# Mutational analysis of a minibinder against an actinomycete ferredoxin subunit

The target is the ferredoxin subunit of a nitrite reductase or ring-hydroxylating dioxygenase from Actinomycetes.

Target sequence: MPTTRRNVLAATGLALPCVLAACGGQPTQQPQPSSSSAPQQQPTTGPLAALADVPVGGGKLVDAGGRKVLLVRTSETEVKGYDPTCPHAGATVQPPTGSTIKCPLHGSTFDTASGSVTGGPAKSGLKTVAVKVEKDQVVLA

Starting binder sequence: SYYKGMTMEEFSDEMARRFERRFQKMFPGASLDPADFNAAQLKVLQAYERDFDRAEAEWKKENGLPS

Folding the sequences together gives this model.
């Protein structure tokens, strides 16, 4: 009944002019400059925070392309990043006020410098997210 | 008494469940993720953290655990 079928739906992604010339042959060799299919996981977001907004001896929760990142500032020049998802039950941990990051609901604790579990019901540490300081901004490394 | 025979995980999960129920009554429809809390919600969370610490000391005492 609906004749506007997209029968070539699977091949439509290759519908650019020179790709059609190859649709009888090899669909993926083409002009895509080695299109890195994994880049959806590499956020190209801008700065996560100004360095000045991350207190020394503390931290700041920020959003990086729809994912939360906990920035912790261990010195005037050093910032570390963690996935703030607590491995015990998935609650978001709080920014530290010193050497300890704490899950507020279940009491798990983690070392600010390493992310390693130091107490409570959690059995593993926080995942690290690579960050760096660039021109007074904290960015994904 | 209140906490006798609970493991650490059972204790912490029960405390969190009690907090979440009270929190939902105080702030209907609000996110339960502490990352989304406003200033009033953070004050409630801070009070809960103090209650948690007190309850944990009692839980350790009732179960013969070191403080």
């Amino acid at each position: 009944m609906p004749t506007t079928r997209r029968n070539v739906l699977a091949a439509t992604g290759l519908a650019l002019p020179c790709v059609l010339a190859a649709c009888g042959g090899q669909p993926t060799q083409q002009p895509q400059p080695s299109s890195s299919s994994a880049p959806q996981q590499q956020p190209t977001t801008g700065p996560l925070a100004a360095l000045a907004d991350v207190p020394v001896g503390g931290g700041k929760l920020v959003d990086a392309g729809g994912r939360k990142v906990l920035l912790v500032r261990t010195s005037e020049t050093e910032v570390k990043g963690y996935d703030p998802t607590c491995p015990h039950a998935g609650a978001t941990v709080q920014p530290p006020t010193g050497s300890t990051i704490k899950c507020p609901l279940h009491g798990s604790t983690f070392d600010t410098a390493s992310g390693s579990v130091t107490g409570g019901p959690a059995k593993s540490g926080l995942k690290t997210v690579a960050v760096k300081v660039e021109k007074d901004q904290v960015v994904l490394a | 008494s209140y906490y006798k025979g609970m493991t650490m995980e059972e204790f912490s999960d029960e405390m969190a469940r009690r907090f979440e129920r009270r929190f939902q009554k105080m702030f209907p429809g609000a996110s339960l993720d502490p990352a989304d809390f406003n200033a009033a919600q953070l004050k409630v969370l801070q009070a809960y953290e103090r209650d948690f610490d007190r309850a944990e000391a009692e839980w350790k005492k009732e179960n013969g655990l070191p403080s």

All structures and binding changes described here are computational predictions, not experimental observations.

## 1. Positions 9, 19 and 49

A binder with serine in place of Glu9, isoleucine in place of Phe19 and glutamine in place of Glu49 is predicted to bind worse than the starting design, its parent. Phe19 originally rests against target Leu105, while both glutamates only graze the target. The variant cannot be placed reliably, but the shorter, branched isoleucine may cover Leu105 less well.

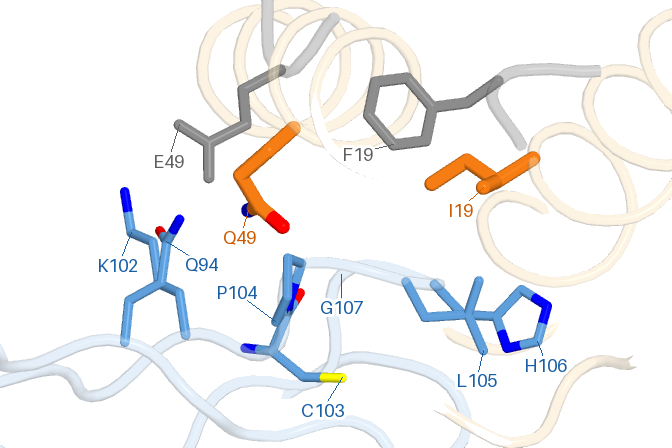
Gln49 and Ile19 near target Pro104 and Leu105, with old side chains gray, new ones orange and target residues blue. Only one of the repeated predictions is pictured each time, with dashes for its possible hydrogen bonds; the text counts only contacts that most of the models share.

## 2. Positions 35, 49 and 53

Leucine in place of Ala35, arginine in place of Glu49 and histidine in place of Asp53 are together expected to reduce affinity. In the parent, Ala35 fits against target Lys68 and Thr92, and Asp53 forms a salt bridge with target Lys102. The new contacts are uncertain; leucine could crowd the loop, and a more positive surface may suit these lysines poorly.

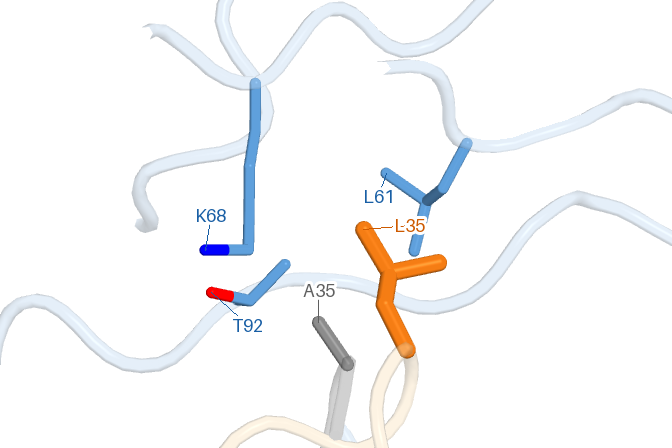
Leu35 overlaid on the parent pose, beside target Leu61, Lys68 and Thr92.

## 3. Positions 9, 16 and 48

With serine in place of Glu9, asparagine in place of Ala16 and valine in place of Tyr48, the variant underperforms in silico. Ala16 lies against target Leu105 and His106, and Tyr48 both contacts Leu105 and hydrogen-bonds to its backbone. No dependable complex emerges, possibly because valine cannot supply that bond and asparagine adds polar bulk.

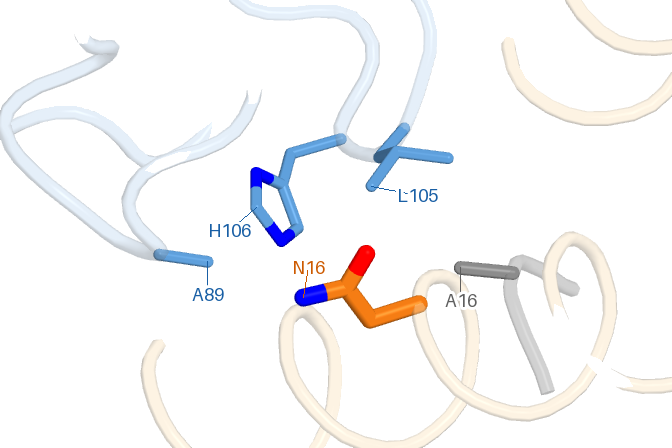
Asn16 beside target Ala89, Leu105 and His106.

## 4. Positions 33, 45 and 48

Combining alanine in place of Asp33, valine in place of Leu45 and tryptophan in place of Tyr48 reduces predicted binding. The binding geometry is unresolved, but alanine cannot keep a side-chain hydrogen bond to target Thr92, and valine may fall short of target Pro104. Tryptophan, though aromatic, lacks the hydroxyl that presumably bonds to the target backbone.

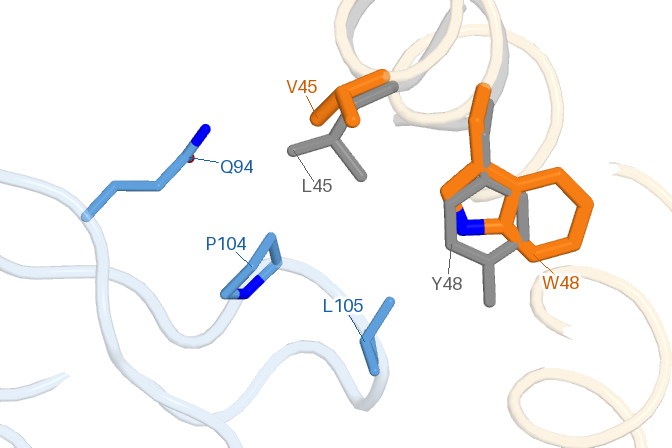
Trp48 and Val45 overlaid on the parent pose, near target Gln94, Pro104 and Leu105.

## 5. Positions 16 and 35

The variant with proline in place of Ala16 and isoleucine in place of Ala35 comes out behind in the prediction. Both alanines sit directly against the target, and their replacements have no clear placement. Proline probably distorts the first helix, while isoleucine may be too large beside target Lys68 and Thr92.

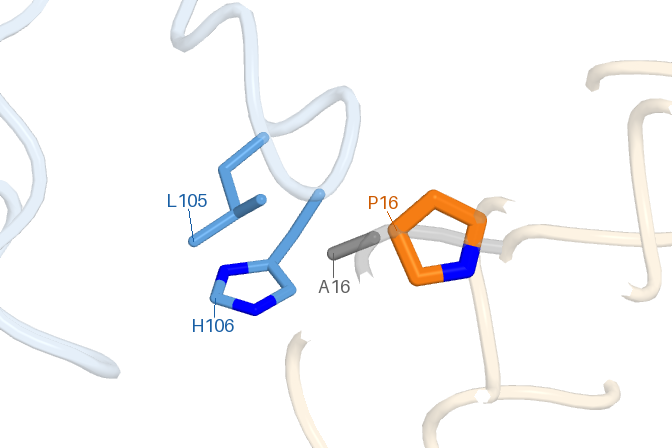
Pro16 beside target Leu105 and His106.

## 6. Positions 13, 19 and 20

Glutamate in place of Asp13, methionine in place of Phe19 and proline in place of Glu20 lower the expected affinity. Asp13 and Glu20 make only marginal contacts in the parent. With no trustworthy pose, plausible causes include another helix-breaking proline and loss of the aromatic ring against target Leu105.

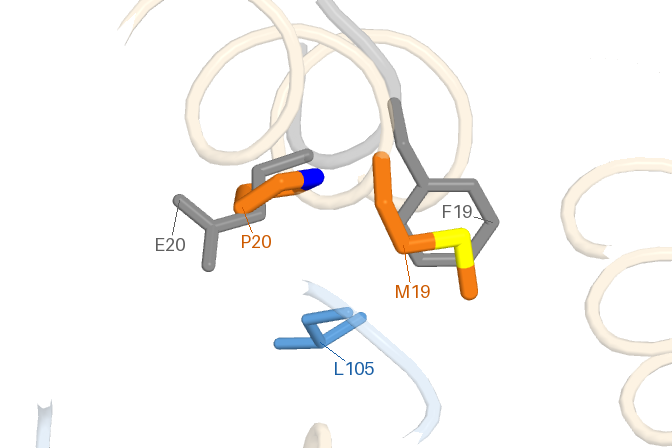
Met19 and Pro20 overlaid on the parent pose, near target Leu105.

## 7. Positions 20, 45 and 49

With glycine in place of Glu20, tyrosine in place of Leu45 and valine in place of Glu49, predicted binding is reduced. The complex is poorly defined. Tyrosine may not fit where leucine meets target Pro104, and glycine and valine both favor helices less than glutamate does.

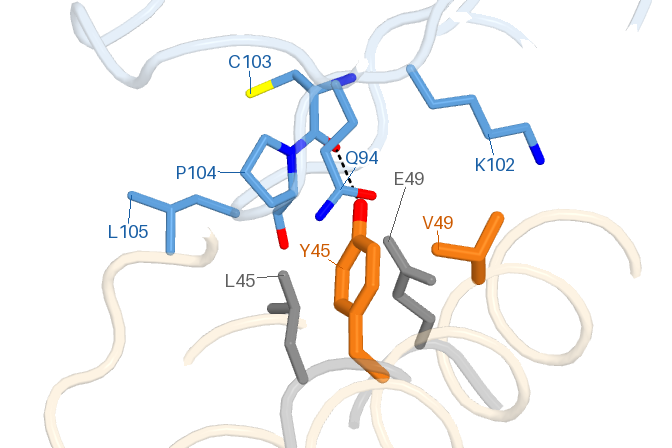
Tyr45 and Val49 near target Gln94, Lys102 and Pro104.

## 8. Positions 9 and 45

A variant carrying lysine in place of Glu9 and phenylalanine in place of Leu45 is predicted to bind worse, so the starting design remains the parent. Although the new contacts cannot be assigned, lysine could repel nearby target Lys123, and a rigid ring could fit target Pro104 less well than leucine.

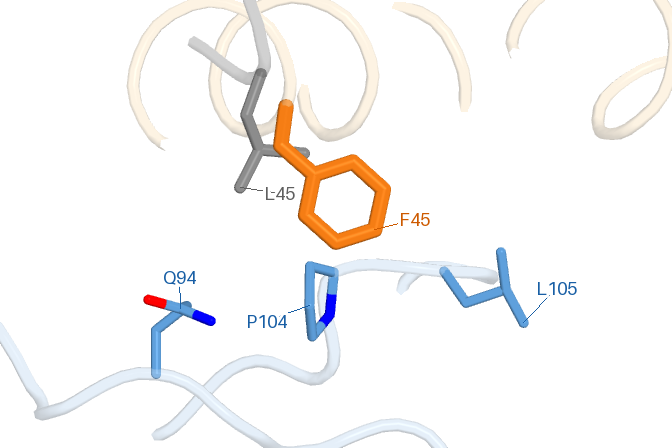
Phe45 near target Gln94, Pro104 and Leu105.

## 9. Positions 12 and 35

Alanine in place of Ser12 and glycine in place of Ala35 are expected to enhance affinity greatly, and this variant becomes the parent. Ala12 keeps serine's contact with target His106 and adds target Pro121, whose nonpolar ring suits a methyl group. Gly35 only brushes the target residues that alanine lay against.

Elsewhere, binder Glu9 gains packing with target Pro121, binder Asp33 a hydrogen bond to the backbone of target Thr92, and binder Asp36 a salt bridge with target Lys68. The smaller residues may let the binder settle closer, though neither mutation is tested alone.

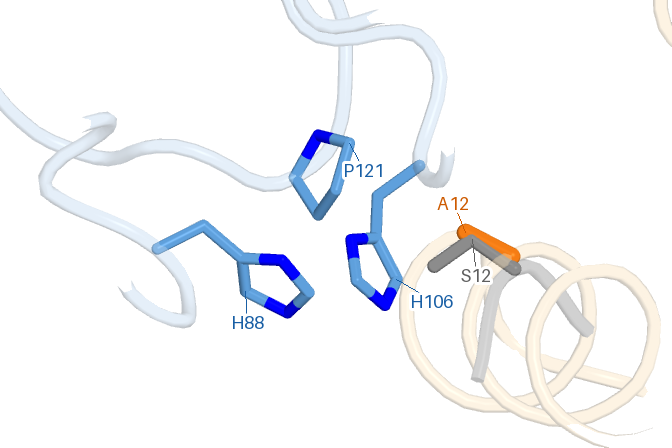
Ala12 among target His88, His106 and Pro121.

## 10. Positions 2 and 42

With glycine in place of Tyr2 and glutamine in place of Leu42, the variant outperforms its parent in silico, and both mutations are retained. Position 2 has no persistent target contact, and position 42 merely skims target Gln94 before and after. The contacts do not explain the gain.

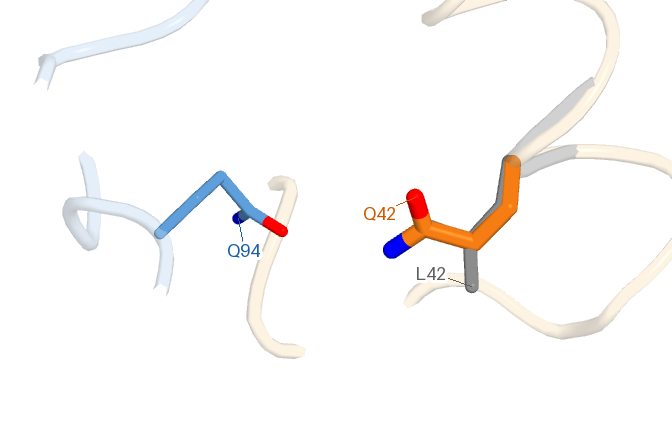
Gln42 near target Gln94, with the parent overlaid on the new pose.

## 11. Positions 32, 35 and 45

Phenylalanine in place of Leu32, threonine in place of Gly35 and tryptophan in place of Leu45 sharply reduce predicted binding. No reliable arrangement is found. All three add bulk, which could crowd the binder loop near target Lys68 and Thr92 or disrupt packing at target Pro104.

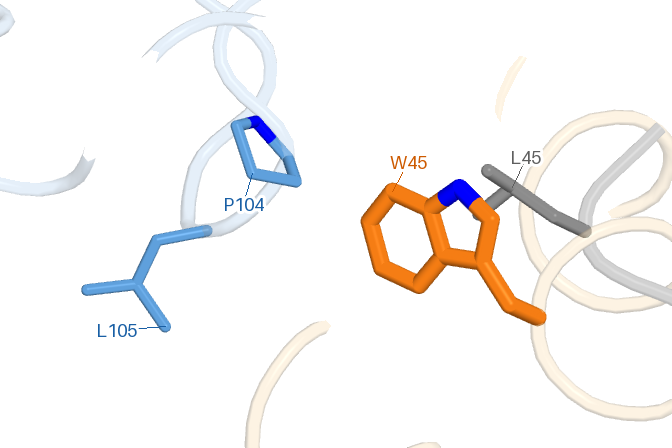
Trp45 beside target Pro104 and Leu105.

## 12. Positions 9, 12 and 45

The variant with aspartate in place of Glu9, serine in place of Ala12 and phenylalanine in place of Leu45 comes out far behind in the prediction. The parent's Glu9 lies along target His88 and Pro121 and pairs with target Lys123. The new geometry is uncertain, but aspartate may be too short, serine restores polarity beside Pro121, and phenylalanine may again misfit target Pro104.

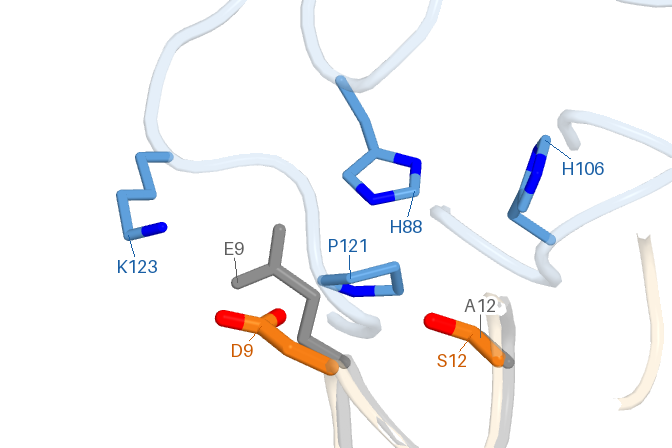
Ser12 and Asp9 overlaid on the parent pose, with target His88, His106, Pro121 and Lys123.

## 13. Positions 14, 17 and 54

Aspartate in place of Glu14, glutamate in place of Arg17 and lysine in place of Arg54 improve predicted binding and are carried forward. None of these helical positions steadily touches the target in either design, so the effect is presumably indirect, perhaps through the binder's more negative charge.

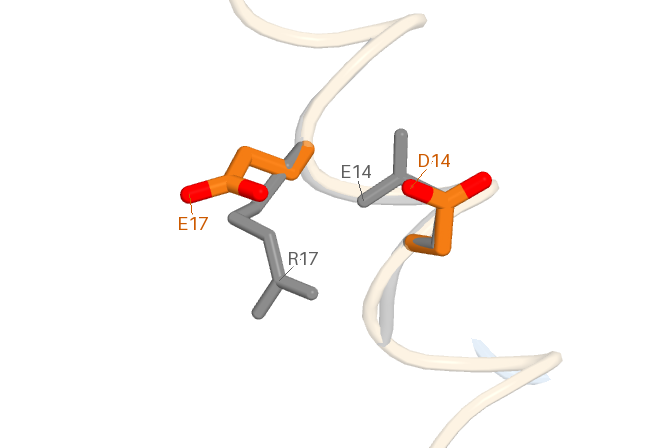
Asp14 and Glu17, with no target residue close enough to draw.

## 14. Positions 18 and 32

With lysine in place of Arg18 and valine in place of Leu32, predicted binding is essentially unchanged, and the parent is kept. Both mutations are conservative and peripheral: position 18 makes no lasting contact, and either residue at 32 only grazes target Leu105.

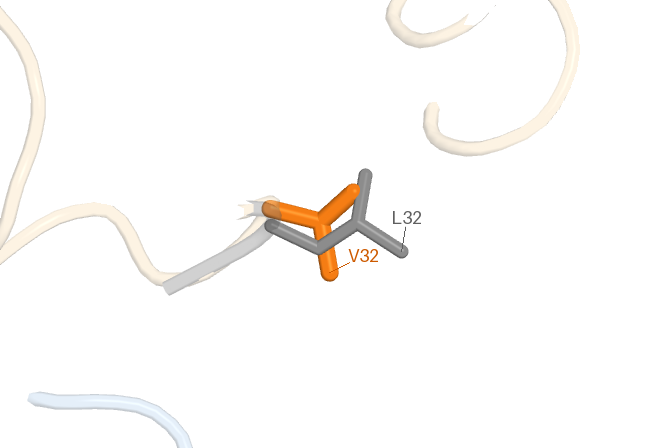
Val32 with the parent overlaid on the new pose and no target residue close enough to draw.

## 15. Positions 20, 32 and 56

A variant with lysine in place of Glu20, valine in place of Leu32 and serine in place of Glu56 is predicted to bind better and replaces the parent. Positions 20 and 32 still barely reach target Leu105, position 56 still lacks a steady contact, and binder Asp53 loses its salt bridge with target Lys102. These contacts leave the improvement unexplained, although the neutral result with Val32 in variant 14 points tentatively to the other mutations.

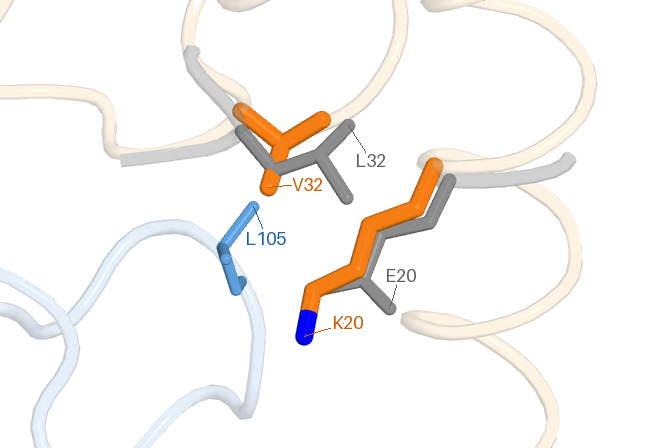
Lys20 and Val32 near target Leu105.

## 16. Positions 12, 13 and 52

Isoleucine in place of Ala12, asparagine in place of Asp13 and tyrosine in place of Phe52 are expected to reduce affinity severely. The variant has no convincing pose. Isoleucine may overfill the space by target His106 and Pro121, asparagine may weaken the hydrogen bond to target His88, and tyrosine adds a hydroxyl where Phe52 meets target His106 and Gly107.

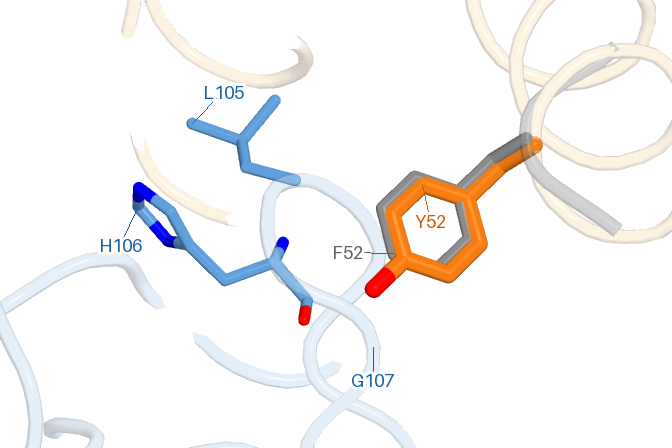
Tyr52 overlaid on the parent pose, near target Leu105, His106 and Gly107.

## Final design and target preferences

Variant 15 is the best design overall and is predicted to bind far better than the start. It carries Gly2, Ala12, Asp14, Glu17, Lys20, Val32, Gly35, Gln42, Lys54 and Ser56.

Final sequence: SGYKGMTMEEFADDMAERFKRRFQKMFPGASVDPGDFNAAQQKVLQAYERDFDKASAEWKKENGLPS

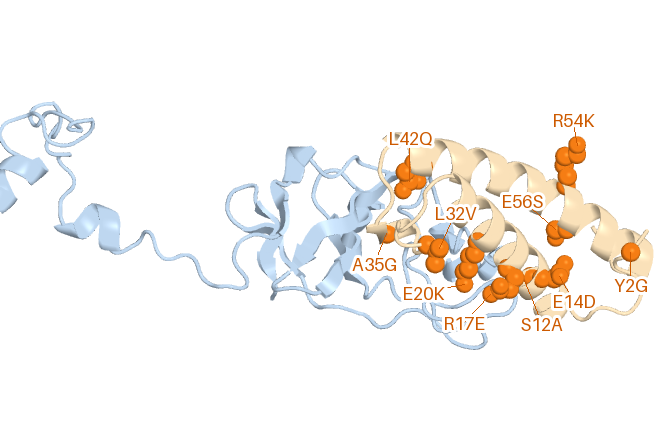
The final complex, with the target pale blue, the binder pale orange and mutated side chains as orange spheres.

The predictions favor a closely fitted, largely nonpolar surface around target Pro104 to Gly107. Binder Ala16, Phe19, Pro34, Leu45 and Phe52 provide it, with Glu49 also against Pro104 and Tyr48 adding a hydrogen bond to the Leu105 backbone. Binder Met8, Glu9 and Ala12 cover target Pro121. Acidic binder residues supply the flanking polar contacts: Glu9 and Asp13 to target His88, Asp33 to target Thr92, and Asp36 to target Lys68. The salt bridge to target Lys102 appears dispensable.

The largest predicted gain comes with small residues, alanine at binder position 12 together with glycine at 35. The predictions disfavor variants with added bulk at 12, 16 or 35, aromatic rings at 45, replacements for Phe19 or Tyr48, or proline in the first helix, although each of these preferences is inferred from combined mutations.